Client: The target is a bacterial Smr domain-containing protein: MADVSDGRDEPVILPIEDSLDLHAFAPRDIPSVVDEYLRAARQRGLGEVRLIHGRGTGAQRAVVQSLLAAHPLVARFFDAPPERGGWGATVVVLKA

The starting binder is a nanobody, numbered sequentially along its chain: EVQLVESGGGLVQPGGSLRLSCAASGFDIEYYLMSWVRQAPGKGLEWVSYIFSSGGYSNYADSVKGRFTISRDNSKNTLYLQMNSLRAEDTASYYCARYPIILKEMDVWGQGTLVTVSS

Predicted starting complex, target first:
Amino acid sequence: MADVSDGRDEPVILPIEDSLDLHAFAPRDIPSVVDEYLRAARQRGLGEVRLIHGRGTGAQRAVVQSLLAAHPLVARFFDAPPERGGWGATVVVLKA
Amino acid sequence: EVQLVESGGGLVQPGGSLRLSCAASGFDIEYYLMSWVRQAPGKGLEWVSYIFSSGGYSNYADSVKGRFTISRDNSKNTLYLQMNSLRAEDTASYYCARYPIILKEMDVWGQGTLVTVSS
């Protein structure tokens, strides 16, 4: 009875969005949330995502970009273009 | 032995509320993305909600946004779904499931709990 795939043609698809707003998370949780999001996004087949951290003093941007520089699934990252948040967001390109 | 057991289903009138529980054993839900999926009578599986292992990020199907809330209590190893403002179309068997990201599919499912929304 635990098996709900009773002859269905397709698996249940988890919707993972291509952007994540980090404002709602406590700073201490950001490293683990970013790691989990990037893994889920890669697994969902997304090649590019956007992390929204805000402008402020640039401290949050620096923390997020430091995490991305060390992350094994990240091919490259850069500040978002102005129409997508500018340096208040970071675009992340995931490895294939 | 890895196991998920749902409870809290039942008969409720439209507009009513229920809270579903999913007790996990044999593993710690703290380390997994956990999800609720439902199946209405004669219909296919419909994803309802998930919650990240790392904390407060969760997501919902459009059909339940604003009415349902997923949460968990790691100290009780239990996943919850608070269902408010229930409608007849919410009638379904509700399953909790574990989603190991590497496997790209839910690998452990509960047996389900039936929710019937009817006058």

Where do they meet?

Consultant: The structures and binding changes here are all computed predictions, unconfirmed by measurement. The binder's framework and CDRs cover a hydrophobic target loop containing V12, L14, P15 and I16. CDR2 and CDR3 also meet a helical surface running from target S32 to Q43, and CDR2 reaches target L20 and F25.

Client: If S54→F and Y99→L go into the binder, is the complex more or less stable?

Consultant: Less stable, by prediction. In CDR2, S54 hydrogen-bonds to target E36 through both backbone and side chain, while CDR3's Y99 lies against target L14 and bonds to Q43. Both substitutions remove a hydroxyl, and the mutant cannot be placed reliably. The parent, meaning the best design so far, remains the starting binder.

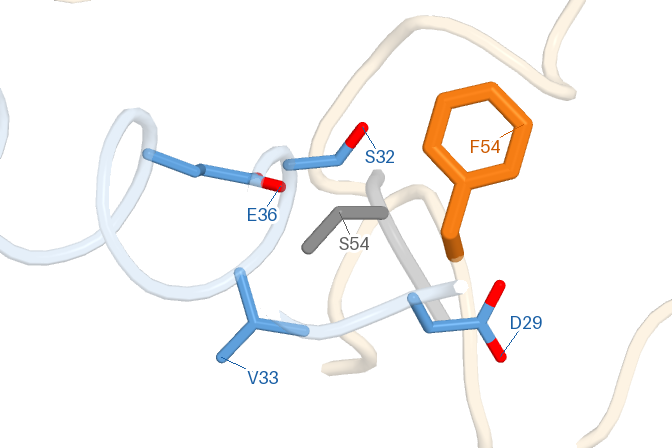
Binder S54→F beside target D29, S32, V33 and E36, with the old side chain gray, the new one orange and target residues blue. Only one of the repeated predictions is pictured each time, with dashes for its possible hydrogen bonds; the text goes by what most predictions agree on, which may be fewer bonds.

Client: Which way does binding move with L33→I and S53→R?

Consultant: Downward, in the model. CDR1's L33 rests on target L14, and CDR2's S53 hydrogen-bonds to target E36. Arginine could pair with glutamate, but may be too long for this spot. With no dependable pose, neither substitution can be singled out.

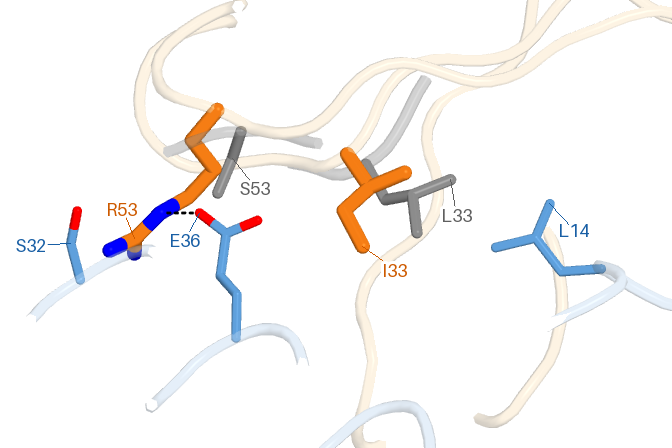
Binder S53→R and L33→I with target L14, S32 and E36.

Client: Would you expect S35→N and F52→I to loosen the binder's hold?

Consultant: Yes, it is predicted to loosen. S35 in CDR1 only grazes target L14, whereas F52 in CDR2 lies against target E36 and Y37. Isoleucine may not replace that broad aromatic face, though the new contacts are uncertain.

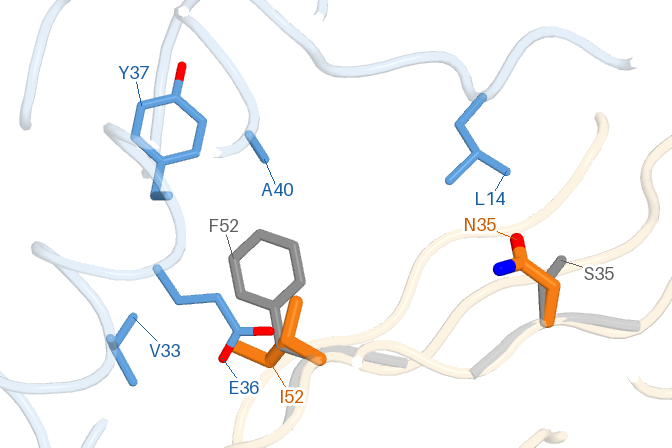
Binder F52→I and S35→N, overlaid on the parent's pose, with target L14, V33, E36, Y37 and A40.

Client: What is the expected outcome of S54→I and I101→V?

Consultant: Probably diminished binding. Isoleucine cannot make serine's side-chain bond to target E36, and valine shortens the CDR3 residue covering target R39, A40 and Q43. Either loss could matter, and no clear pose emerges.

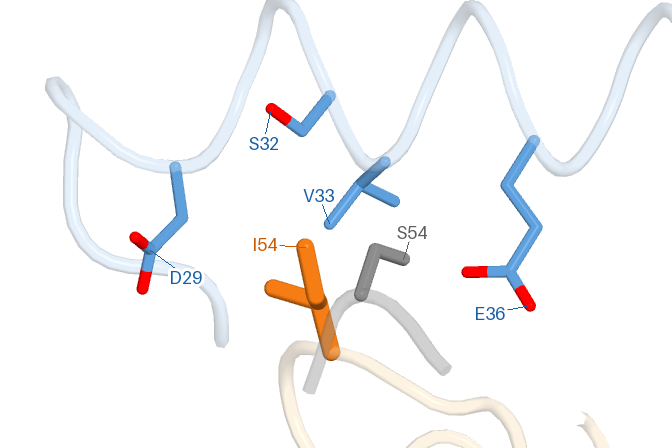
Binder S54→I with target D29, S32, V33 and E36.

Client: Is the complex more or less stable with Y57→V and E105→D?

Consultant: Less stable, as computed. CDR2's Y57 meets the hydrophobic target pair L20 and F25, while CDR3's E105 has no consistent partner. Valine may be too short to reach that pair, but the mutant's placement is unresolved.

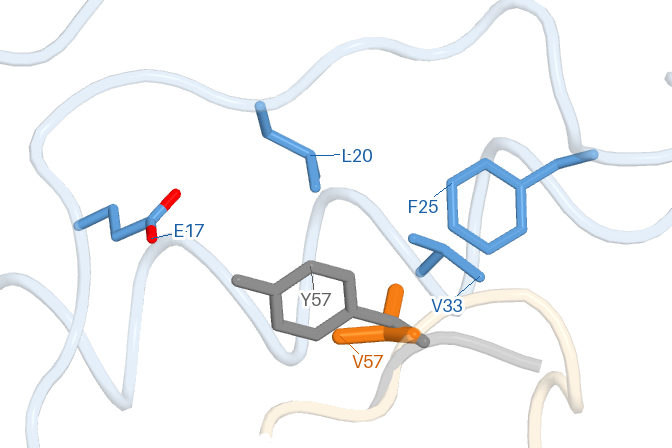
Binder Y57→V, overlaid on the parent's pose, with target E17, L20, F25 and V33.

Client: In which direction do S53→P and K104→G take binding?

Consultant: Downward: predicted binding deteriorates. Proline has neither the hydroxyl nor the backbone NH that S53 can offer target E36. Glycine removes the CDR3 side chain lying against target Q43. Without a trustworthy pose, the lost hydrogen bonds are only a plausible cause.

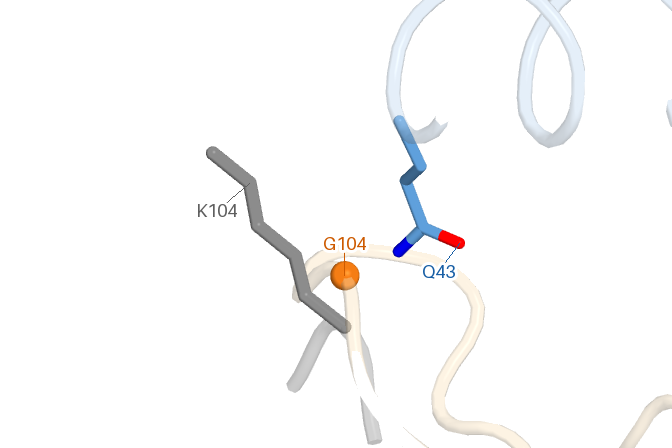
Binder K104→G with target Q43.

Client: Do S35→Q and F52→Y loosen the hold?

Consultant: Yes, the modelled hold loosens. Glutamine lengthens a side chain near target L14, and tyrosine adds a hydroxyl to the ring against target E36 and Y37. Burying extra polar groups may be costly, although the mutant has no settled position to confirm this.

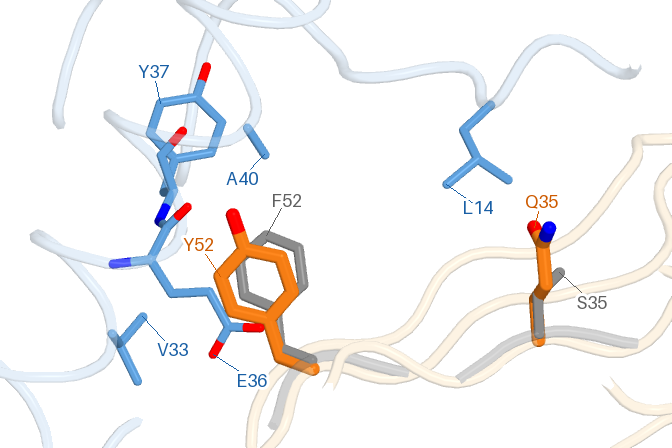
Binder F52→Y and S35→Q, overlaid on the parent's pose, with target L14, V33, E36, Y37 and A40.

Client: What should I expect from F52→W and Y57→F?

Consultant: Probably weaker binding, on the prediction. Tryptophan enlarges the ring facing target E36 and Y37, while phenylalanine drops the hydroxyl near target L20 and F25. The new contacts are unclear, but keeping both positions aromatic appears insufficient.

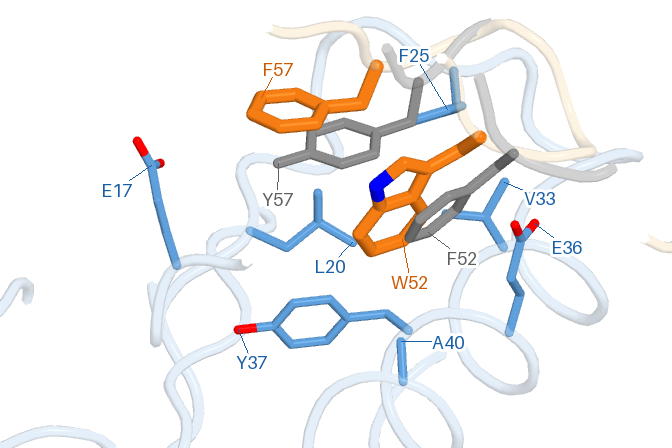
Binder F52→W and Y57→F with target E17, L20, F25, V33, E36, Y37 and A40.

Client: Would S53→R with Y57→L make the complex more or less stable?

Consultant: Less stable in the model, so the starting binder is still the parent. Leucine keeps hydrophobic character for target L20 and F25, but arginine again removes a hydroxyl that bonds to target E36. Neither S53→R mutant docks convincingly, which casts suspicion on that substitution without isolating it.

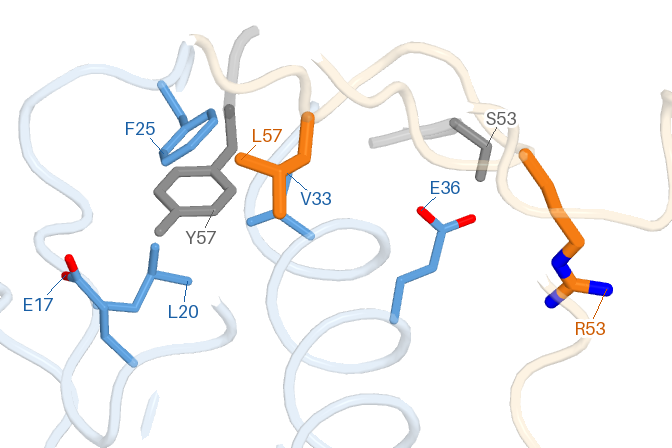
Binder Y57→L and S53→R with target E17, L20, F25, V33 and E36.

Client: Which way does binding go with Y99→D and M106→L?

Consultant: Upward: predicted binding improves, and this mutant becomes the parent. In CDR3, D99 loses tyrosine's bond to target Q43 and only brushes L14, while L106 keeps methionine's contact with target L14 but not V12.

The binder also shifts. Its Y57 gains target I16, and its I102 gains target E36 and R39, while binder L33, W47 and Y50 lose packing against target L14, V12 and P15, respectively. The benefit may come from this repositioning, since the local losses do not explain it.

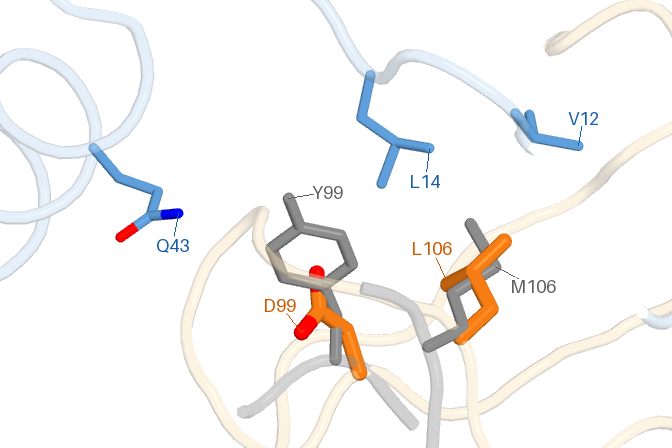
Binder M106→L and Y99→D with target V12, L14 and Q43.

Client: Would you expect S58→A and K104→G to loosen that parent's hold?

Consultant: No, they are predicted to tighten it, and both carry forward. CDR2 position 58 has no lasting contact either way. K104 rests against target Q43, whereas glycine merely skims Q43 and R44. Contacts do not explain the gain, though glycine may let CDR3 bend more easily. Its earlier pairing with S53→P now points toward proline as the problem, albeit in a different parent.

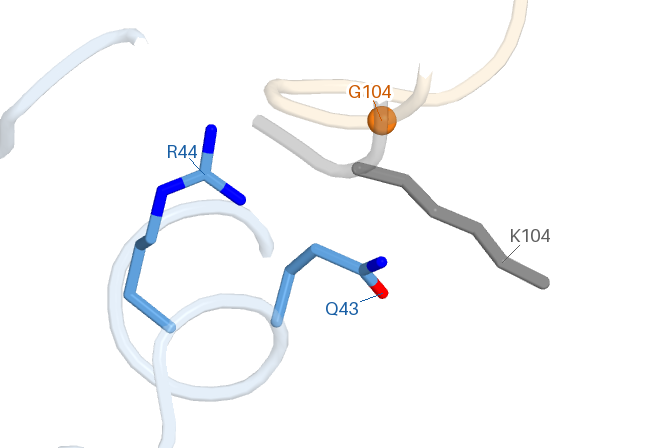
Binder K104→G with target Q43 and R44.

Client: What is the expected outcome of D99→Y and L103→R?

Consultant: Probably improved binding, making this the new parent. The restored Y99 sits against target L14 and now hydrogen-bonds to R44. In CDR3, L103 covers target L14, I16, A40 and R44, with a backbone bond to R44; arginine gives that up and just grazes target Q43. Meanwhile, binder Y50 gains packing with target P15 and I16, and binder F52 with target V33. Together, these gains seem to outweigh the loss.

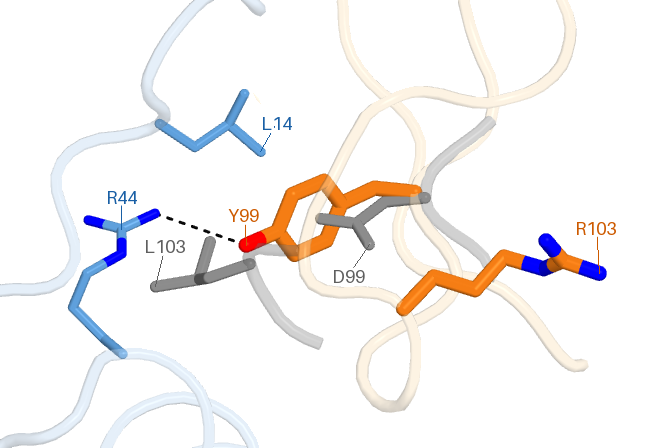
Binder L103→R and D99→Y with target L14 and R44, the old binder overlaid on the new pose.

Client: With S54→L and L106→Y, is the complex more or less stable?

Consultant: Less stable, by prediction. S54 contacts target S32 and bonds through its backbone to E36, whereas leucine hardly meets either. Y106 keeps target V12 but loses L14. Binder L33 and W109 gain packing on the target loop, but binder W47 loses target L14, and the bonds from binder Y50 and Y99 to target P15 and R44 disappear. The added bulk may unseat the interface.

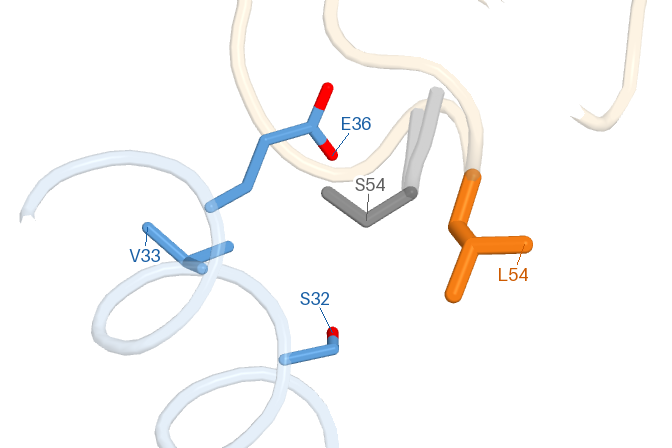
Binder S54→L with target S32, V33 and E36.

Client: What direction does binding take with Y50→I and F52→I?

Consultant: Sharply downward, as computed. CDR2's Y50 spans target L14, P15 and I16 and hydrogen-bonds to the P15 backbone, while F52 covers target V33, E36 and Y37. Removing both rings probably weakens the grip on loop and helix together, and no reliable pose remains.

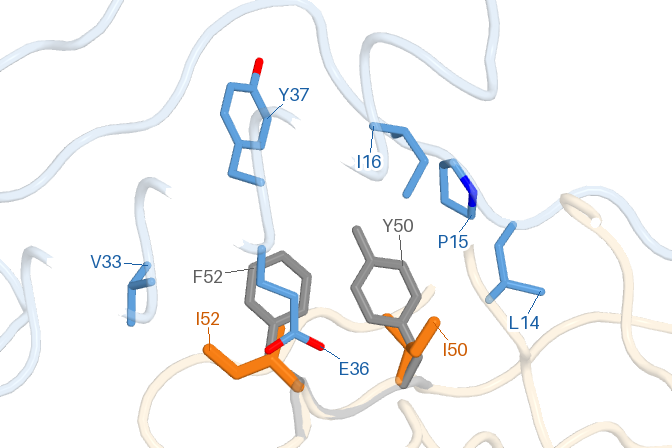
Binder Y50→I and F52→I, overlaid on the parent's pose, with target L14, P15, I16, V33, E36 and Y37.

Client: Would Y50→K and Y99→I loosen the hold?

Consultant: Yes, greatly, in the prediction. Both tyrosines touch target L14, and they bond to target P15 and R44, respectively. Lysine brings charge to a hydrophobic patch, and isoleucine's side chain cannot hydrogen-bond. Both are plausible costs, though the mutant's arrangement is uncertain.

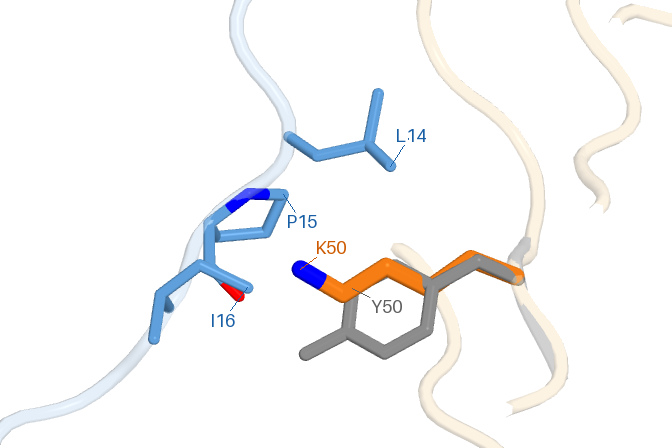
Binder Y50→K, overlaid on the parent's pose, with target L14, P15 and I16.

Client: What outcome is expected for R103→S and E105→I?

Consultant: Probably unchanged binding in the model, so the parent stays. S103 replaces a glancing contact with a backbone hydrogen bond to target Q43, while position 105 still lacks a steady partner. Binder L45 gains target R8, and binder W109 loses target M1. An extra hydrogen bond need not bring a net benefit.

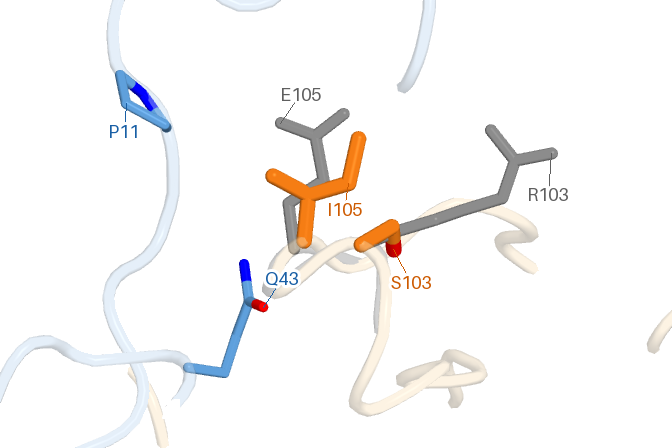
Binder R103→S and E105→I with target P11 and Q43.

Client: Do L33→R and G56→K leave the complex more or less stable?

Consultant: Far less stable, as modelled. L33 lightly touches target L14 and E36, and CDR2's G56 lightly touches target F25 and V33. Long, charged replacements may crowd these largely hydrophobic surroundings, though there is no credible pose to check. Light contact need not mean spare room.

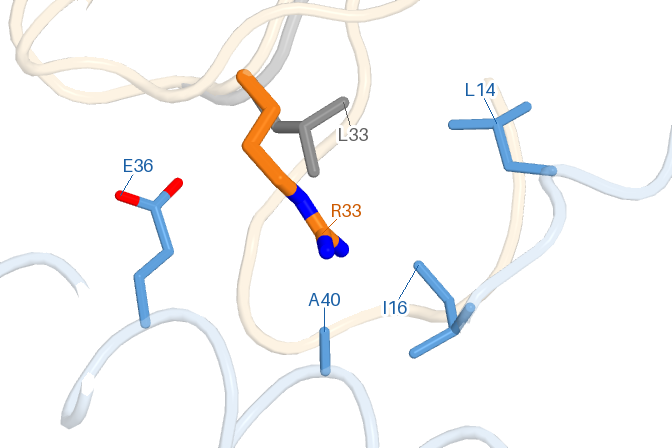
Binder L33→R, overlaid on the parent's pose, with target L14, I16, E36 and A40.

Client: Which way does binding move with Y57→L and I102→S?

Consultant: Upward, by prediction, and both substitutions are kept. Like tyrosine, L57 lies against target L20 and F25, and CDR3 position 102 still only brushes target Q43. Binder S54 gains a bond to the target S32 backbone, while binder F52 and W109 lose target V33 and M1, respectively. The new bond may help, but neither substitution earns sole credit. Y57→L also appears in the poorer mutant with S53→R, so context seems to matter.

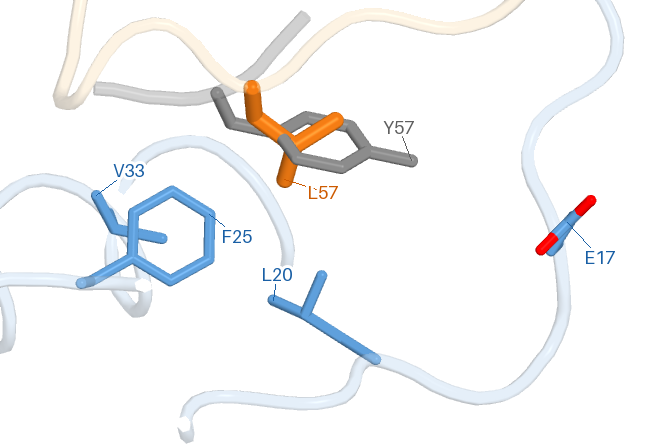
Binder Y57→L with target E17, L20, F25 and V33.

Client: Would you expect S35→I and Y50→T to loosen the hold?

Consultant: Yes, the predicted hold is far looser. Isoleucine adds bulk where S35 just reaches target L14. Threonine keeps a hydroxyl but probably lacks the reach to cover target L14, P15 and I16 and bond to the backbone there. The mutant cannot be positioned with confidence.

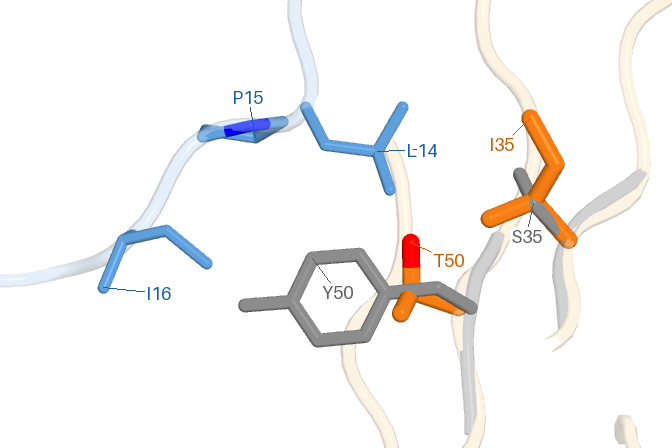
Binder Y50→T and S35→I, overlaid on the parent's pose, with target L14, P15 and I16.

Client: Which design is best overall?

Consultant: The current parent, which is predicted to bind far better than the start and has a confidently modelled interface. It carries Y57→L, S58→A, I102→S, L103→R, K104→G and M106→L, with Y99 restored: EVQLVESGGGLVQPGGSLRLSCAASGFDIEYYLMSWVRQAPGKGLEWVSYIFSSGGLANYADSVKGRFTISRDNSKNTLYLQMNSLRAEDTASYYCARYPISRGELDVWGQGTLVTVSS

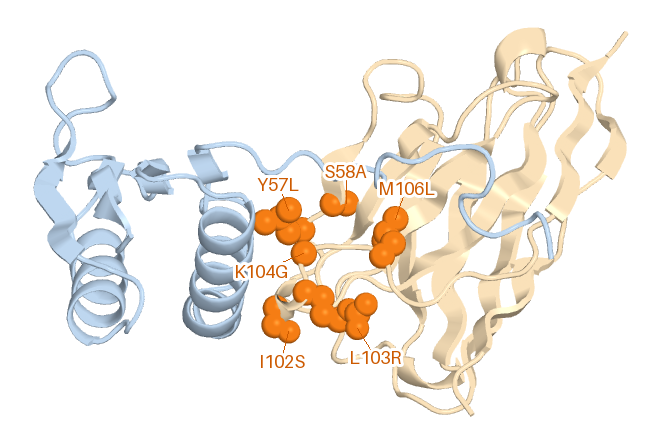
The whole final complex, with the target pale blue, the binder pale orange and side chains that differ from the start as orange spheres.

Client: What does this target want from a binder?

Consultant: The predictions favor hydrophobic cover for the target loop from V12 to I16, supplied by binder V37, L45, W47, Y50, Y99 and L106. Tyrosine seems especially suited to position 50, where it combines broad packing with a bond to the target P15 backbone, which binder N59 also engages.

Along the helix, they favor small hydrogen-bond donors, binder S53 and S54, around target E36, and phenylalanine at 52 against target E36 and Y37. Binder I101 covers target E36, R39 and A40, and binder Y99 bonds to target R44. Position 57 suits a hydrophobic side chain such as leucine that reaches target L20 and F25. CDR3 positions 102 to 105 appear more tolerant of change.

They disfavor replacing binder Y50 or F52, putting bulk at 53 or 54 or proline at 53, enlarging S35, and adding long, charged residues at 33 and 56. Because the substitutions come in pairs, each of these preferences remains an inference.